# Nanobody swaps at the surface of Dph3

The binder covers a mostly loop-built surface of diphthamide biosynthesis protein 3 (Dph3) from Basidiomycota. The patch combines a tyrosine near the N-terminus, a proline- and cysteine-rich turn with the strand residues beside it, and a second loop of serine, cysteine and leucine. No assay lies behind this account: the structures are modelled, and each outcome is a computed judgment of the predicted interface.

Target sequence: MPRPNYYDEVELEDMSYDEERDLFHYPCPCGDRFEITRIQLKDAEDVARCPSCSLIIRVVFDPLDFEEDDDVAPASQIATSATPVAQAA

Starting nanobody: QVQLVESGGGLVQAGGSLRLSCAASGRTSSIVLEGWFRQAPGKEREFVAVVIIDKGMIDYAHSVKGRFTISRDNAKNTVYLQMNSLKPEDTAVYYCAVSWPNEYGGYTMYWGQGTQVTVSS

Folding the sequences together gives this model.
Amino acid sequence: MPRPNYYDEVELEDMSYDEERDLFHYPCPCGDRFEITRIQLKDAEDVARCPSCSLIIRVVFDPLDFEEDDDVAPASQIATSATPVAQAA
Amino acid sequence: QVQLVESGGGLVQAGGSLRLSCAASGRTSSIVLEGWFRQAPGKEREFVAVVIIDKGMIDYAHSVKGRFTISRDNAKNTVYLQMNSLKPEDTAVYYCAVSWPNEYGGYTMYWGQGTQVTVSS
Repeated sequence: MPRPNYYDEVELEDMSYDEERDLFHYPCPCGDRFEITRIQLKDAEDVARCPSCSLIIRVVFDPLDFEEDDDVAPASQIATSATPVAQAA
Repeated sequence: QVQLVESGGGLVQAGGSLRLSCAASGRTSSIVLEGWFRQAPGKEREFVAVVIIDKGMIDYAHSVKGRFTISRDNAKNTVYLQMNSLKPEDTAVYYCAVSWPNEYGGYTMYWGQGTQVTVSS
């Protein structure tokens, strides 16, 4: 797959947030704005797209800022492992 | 201040060709985008083709890819749109536009007066 031809790379902290649409946006040279939603960022998507033209930008961000803390509790993993095996013997 | 002069519109049969020109004059040194948008009756203005001067990029709307070719004469600050294999759906007012950075990290757009393109079946 060919590399995307980004207009720019932009830090998420330099983008503006629209509370009503729950998305981040950044000015596009075509007069519109590149957009990326919070849900897209949570899904680790890093491309903001302009709805008026075909330009795209790469959004630079820390994925951990958009994940809940994934505390991998040892008890939940142990409970899952321990129950099925005991019946084989 | 910038001035935009479009030319080249007109009436053409389907399958035919037209070439649009847009000459920019005045304060042109900071232009970062020059290109074409169009507006058909009852529709919103839509992107057609642009040159991104500062990045050396060209971008086309999907509906015109392969049929339209944009080019730019840097010495004349003039952009051309060669429109081949025209369809009745290409009928619209075609607007030349330019864009440059403003002080707030965004862009200021300037628009020409528009030129009518009519494609008869």

Residues are numbered sequentially along each chain, without an antibody numbering scheme. Every swap is in the binder, and each step is compared with the working design, the best one so far.

## Step 1: K55->Y

K55 in CDR2 lies against the target's Y7. With tyrosine in its place, predicted affinity falls sharply, and the complex can no longer be modelled with confidence. Pairing two aromatic rings may look attractive, but a rigid ring probably cannot follow the path of lysine's slender, flexible chain.

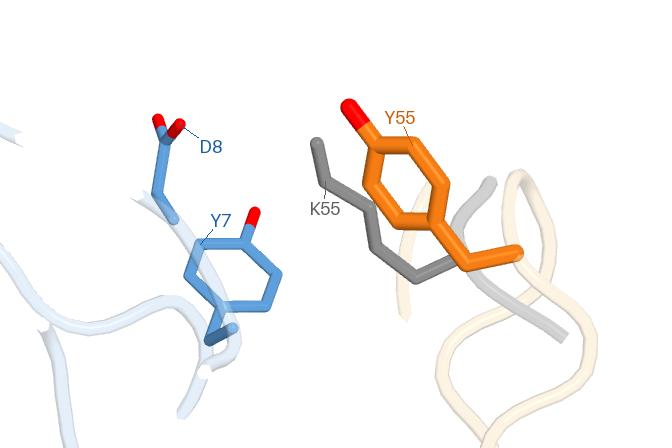
K55->Y near target Y7 and D8, with the variant laid onto the earlier pose; in all close-ups the old side chain is gray, the new one orange and the target's residues blue. Throughout, dashed lines are the polar contacts of just the one model drawn; the text goes by what most predictions agree on, which may be fewer bonds.

## Step 2: S99->F

S99 in CDR3 donates a hydrogen bond to the backbone of target P29. Phenylalanine here is computed to be strongly unfavorable. No reliable placement of the binder emerges, plausibly because the swap removes the hydroxyl and forces a large ring against the target's main chain.

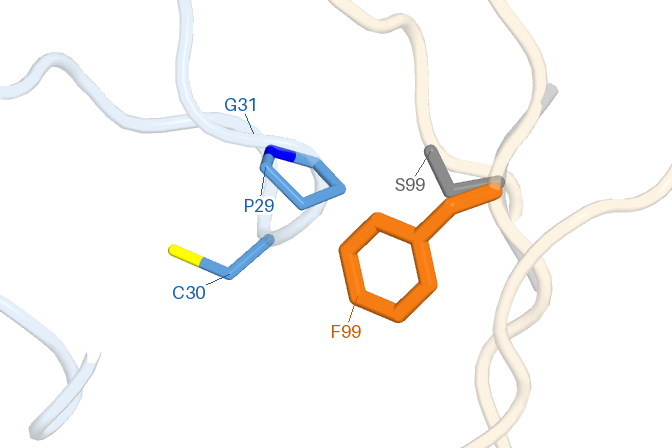
S99->F beside target P29, C30 and G31, overlaid on the earlier pose.

## Step 3: L33->D/I52->N

L33 in CDR1 covers target P29 and C30, while I52 in CDR2 rests against target Y7 and L55. The double swap is expected to hurt badly, and it leaves the binding mode uncertain. Both new side chains are polar and would be costly to bury against these largely nonpolar partners, though their effects cannot be separated.

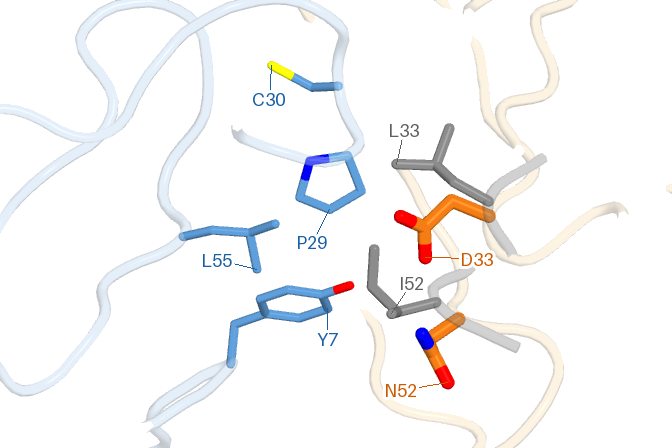
L33->D/I52->N with target Y7, P29, C30 and L55, overlaid on the earlier pose.

## Step 4: Y107->H/M109->S

Both positions are in CDR3. Y107 lies along target P27, C28 and P29 and hydrogen-bonds to target Y7, and M109 contacts target C30 and G31. Predicted affinity falls for this pair. The model is too uncertain to assign new contacts, but two smaller, more polar side chains would probably cover the turn less well.

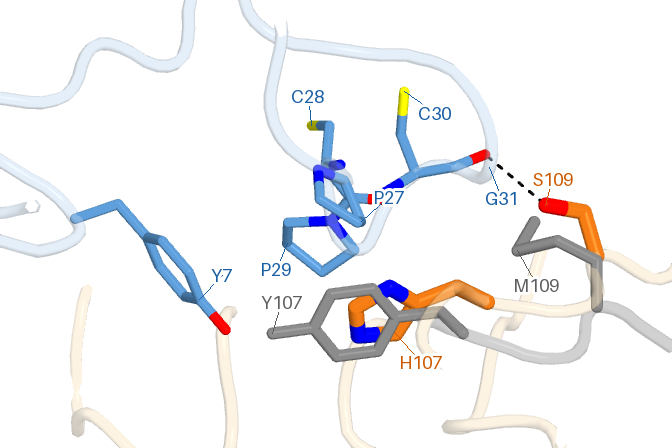
Y107->H/M109->S with target Y7 and P27 through G31.

## Step 5: I52->Q

This swap changes only the isoleucine that meets target Y7 and L55. Glutamine brings a steep drop in predicted affinity, with no dependable model of the complex. An amide is probably a poor match for an aromatic ring and a leucine, and this result shows that a polar swap at 52 can be damaging by itself.

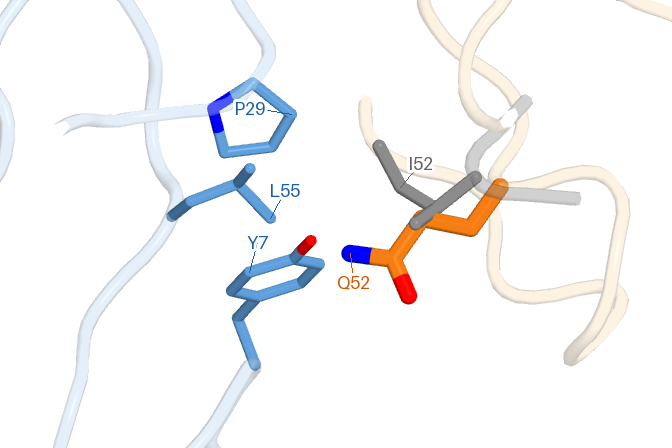
I52->Q near target Y7, P29 and L55, overlaid on the earlier pose.

## Step 6: M109->V

The long, flexible M109 reaches target C30 and G31. Shortening it to valine is computed to be favorable, and M109->V enters the working design.

V109 only grazes target P29, C30 and G31, so added contact does not explain the gain. A compact, β-branched residue may steady this end of CDR3 or fit more easily beside the turn.

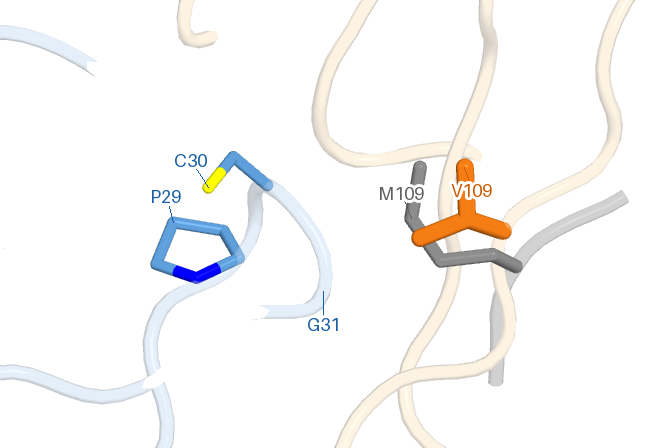
M109->V next to target P29, C30 and G31.

## Step 7: L33->I/V109->S

L33 sits on target P29 and C30, and V109 brushes the same residues and G31. Together these swaps are expected to hurt a great deal, and the binder has no well-defined position. Isoleucine moves the branch point closer to the backbone, while serine gives up valine's nonpolar bulk. Either could be responsible.

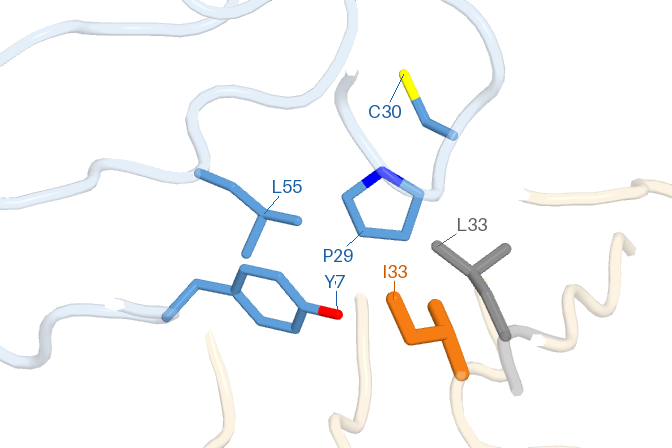
L33->I, one of the two swaps, with target Y7, P29, C30 and L55.

## Step 8: L33->R/I52->R

Arginine replaces both the leucine over target P29 and C30 and the isoleucine against target Y7 and L55. Predicted affinity drops steeply, and the model offers no trustworthy arrangement. The target is acidic overall, but these particular partners are uncharged, so two long, positive side chains probably find neither room nor compensation here.

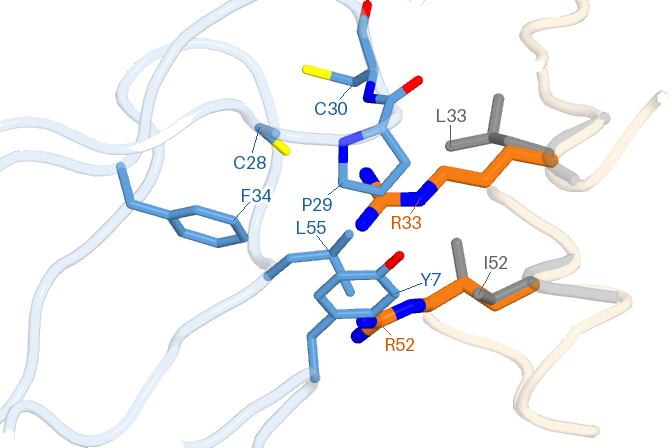
L33->R/I52->R among target Y7, C28, P29, C30, F34 and L55, overlaid on the earlier pose.

## Step 9: Y107->L

Y107 spans target P27 through P29, with its hydrogen bond to target Y7. Leucine is computed to be highly unfavorable, leaving the docking unresolved. Hydrophobicity alone seems insufficient: leucine lacks both the hydroxyl and the flat aromatic face that suits proline rings.

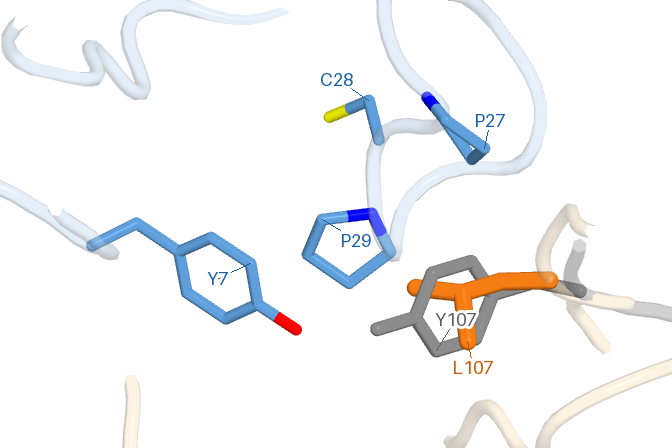
Y107->L with target Y7, P27, C28 and P29.

## Step 10: I52->L/G106->T

I52 contacts target Y7 and L55, and G106 in CDR3 makes only glancing contact with target P27. Predicted affinity rises, and both swaps join V109 in the working design.

L52 keeps the old partners and also reaches target P29, while T106 settles against target P27. Leucine's different branching may fit the hydrophobic patch better, and threonine adds a side chain that could also stiffen the loop. The gain belongs to the pair, since neither is tried alone.

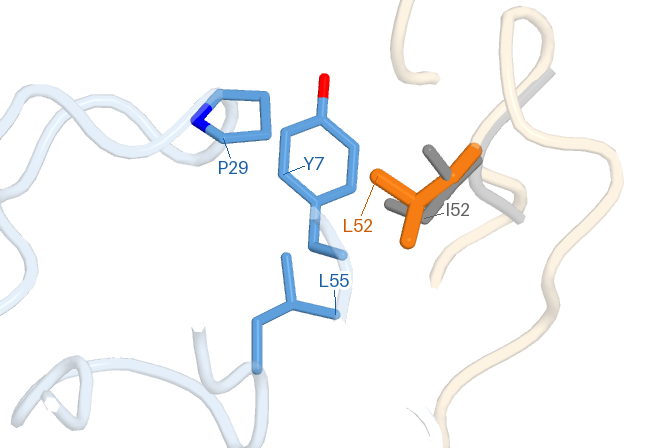
I52->L, one of the two swaps, with target Y7, P29 and L55.

## Step 11: Y107->L

The leucine swap now comes in the updated working design, where Y107 still lines target P27, C28 and P29 but shows no hydrogen bond to target Y7. Again it is expected to hurt severely, and no credible complex forms in the model. With that bond already absent, the result points to the ring's shape and area as what leucine fails to replace.

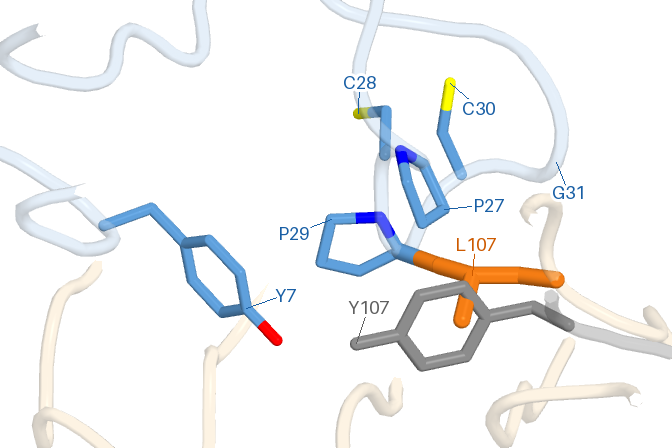
Y107->L with target Y7 and P27 through G31.

## Step 12: L52->P/S99->A

L52 touches target Y7, P29 and L55, and S99 holds its hydrogen bond to the backbone of target P29. The combination is computed to be very unfavorable, and the binder's orientation becomes unclear. Proline could distort the backbone at CDR2, and alanine cannot make serine's side-chain hydrogen bond, so each has a plausible cost.

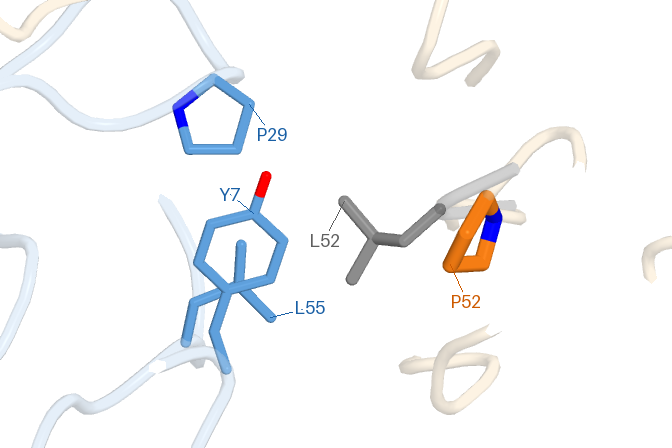
L52->P, one of the two swaps, near target Y7, P29 and L55, overlaid on the earlier pose.

## Step 13: L33->V/G105->K

L33 covers target P29 and C30, while G105 in CDR3 just skims target P27. A large fall in predicted affinity follows.

The complex can still be modelled: V33 keeps P29 but loses C30, and K105 remains only in slight contact with P27. Valine may be too short to cover the turn, although replacing a flexible glycine could also strain CDR3.

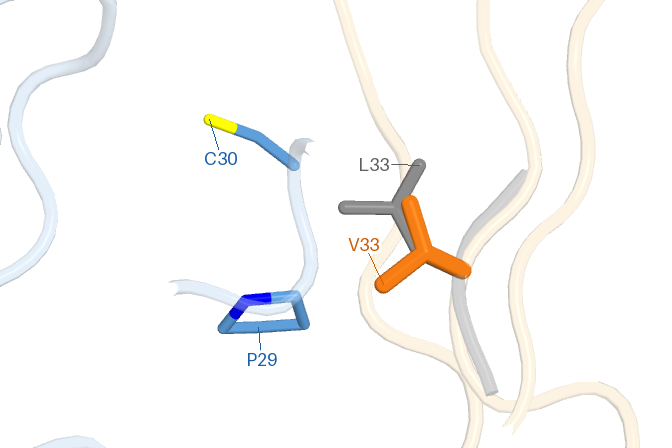
L33->V, one of the two swaps, beside target P29 and C30.

## Step 14: V32->Y/Y107->L

V32 in CDR1 lightly touches target P29, and Y107 runs along target P27 through P29. This pair is expected to hurt heavily and yields no convincing binding mode. Y107->L alone already has that effect, so the step shows only that a tyrosine at 32 does not rescue it.

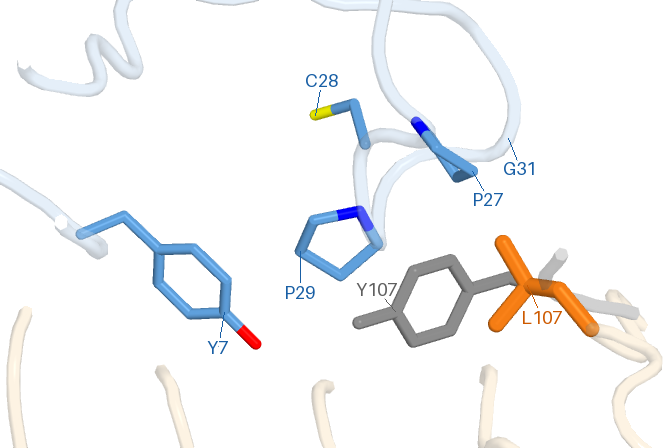
Y107->L, one of the two swaps, with target Y7, P27, C28, P29 and G31, overlaid on the earlier pose.

## Step 15: L52->T/T106->K

L52 meets target Y7, P29 and L55, and T106 rests on target P27. Predicted affinity falls a long way, with the interface too uncertain to read. Threonine at 52 is shorter and more polar than leucine, which fits the earlier result for glutamine, but a charged lysine beside P27 may also contribute.

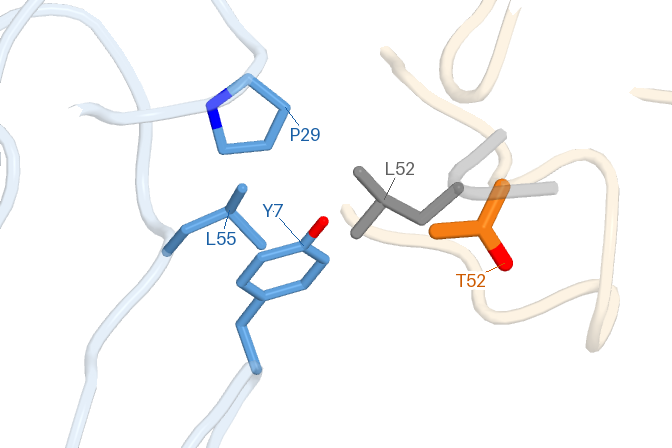
L52->T, one of the two swaps, near target Y7, P29 and L55, overlaid on the earlier pose.

## Step 16: L52->F/T106->Y

Aromatic rings replace the leucine against target Y7, P29 and L55 and the threonine on target P27. The result is computed to be strongly unfavorable.

F52 retains P29 and L55 but loses Y7, and Y106 contacts P27 and Q87 in the target's tail. Elsewhere, the binder's framework residue F47 gains target S52, while D59 in CDR2 no longer nestles against target L55. These shifts suggest that the extra bulk, from one ring or both, nudges the binder out of its earlier fit.

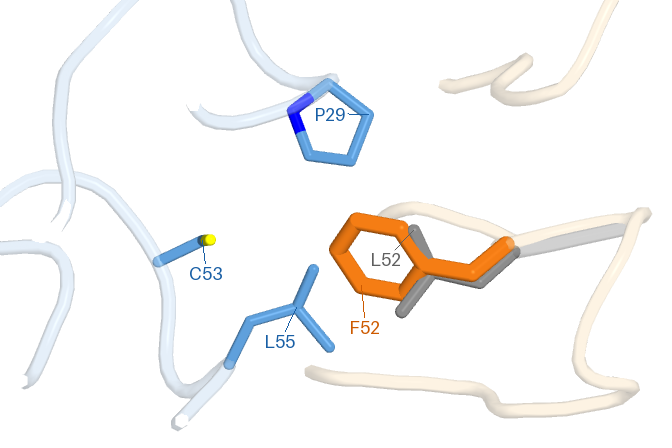
L52->F, one of the two swaps, with target P29, C53 and L55, the old binder laid onto the new pose.

## Step 17: L33->F/W100->E

L33 lies over target P29 and C30, whereas W100 in CDR3 has no consistent contact with the target. The pair is expected to help, and both swaps are kept.

F33 covers the same two residues, and E100 still makes no lasting contact. Binder L52 loses target P29. Binder D59 gains a hydrogen bond to target S54, but loses its close packing there and its bond to the backbone of target L55. A phenyl ring may suit the proline and cysteine better than leucine does, though an indirect effect of E100 on CDR3 cannot be excluded.

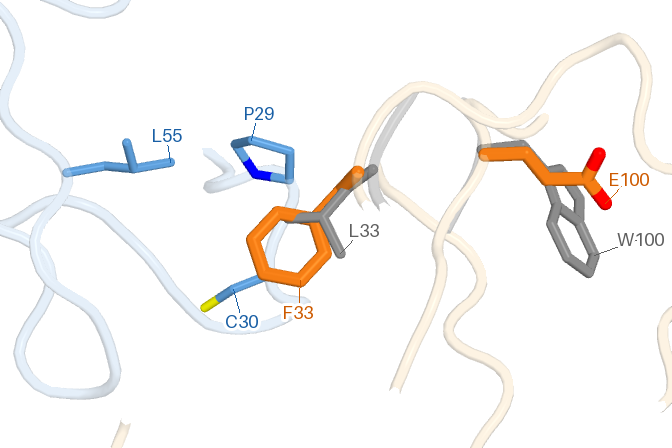
L33->F/W100->E with target P29, C30 and L55.

## The resulting design

The best design overall carries L33->F/I52->L/W100->E/G106->T/M109->V. Its predicted affinity is far above that of the start, and its modelled interface is moderately confident.

Final nanobody: QVQLVESGGGLVQAGGSLRLSCAASGRTSSIVFEGWFRQAPGKEREFVAVVLIDKGMIDYAHSVKGRFTISRDNAKNTVYLQMNSLKPEDTAVYYCAVSEPNEYGTYTVYWGQGTQVTVSS

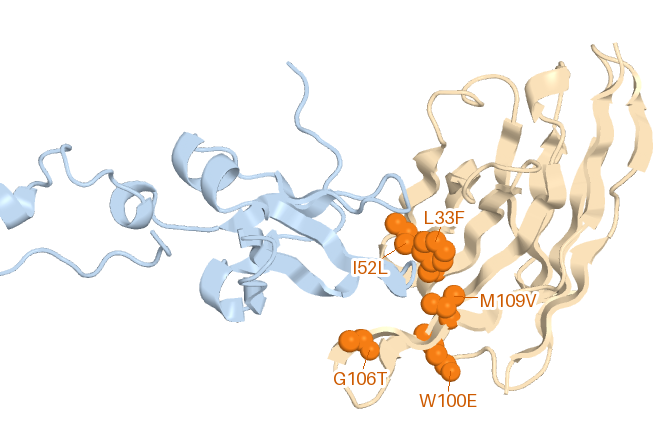
The whole final complex, with the target pale blue, the binder pale orange and side chains that differ from the start as orange spheres.

## What the target wants from a binder

The predictions favor nonpolar cover over the target's P27 through C30 turn. Binder Y107 supplies an aromatic face, with T106 beside it, and binder 33 works as leucine or, alongside E100, as phenylalanine. The small binder S99 hydrogen-bonds to the backbone of target P29. At the edge, binder 109 does better as valine than as methionine.

Against target Y7 and L55, the predictions favor leucine or isoleucine at binder 52. Binder K55 lies along target Y7 and, in the final model, hydrogen-bonds to its backbone, while binder M57 covers target N5 and Y7. At the second loop, binder F47 meets target C53 and S54, and binder D59 hydrogen-bonds to S54. Binder positions 47, 57 and 59 are never varied, so their preferences are unknown.

The clearest things to avoid, each computed from a single swap, are tyrosine at binder 55, phenylalanine at 99, glutamine at 52 and leucine at 107. Paired swaps also argue, less directly, against charged or β-branched residues at 33, serine at 109, and charge, proline or an aromatic ring at 52.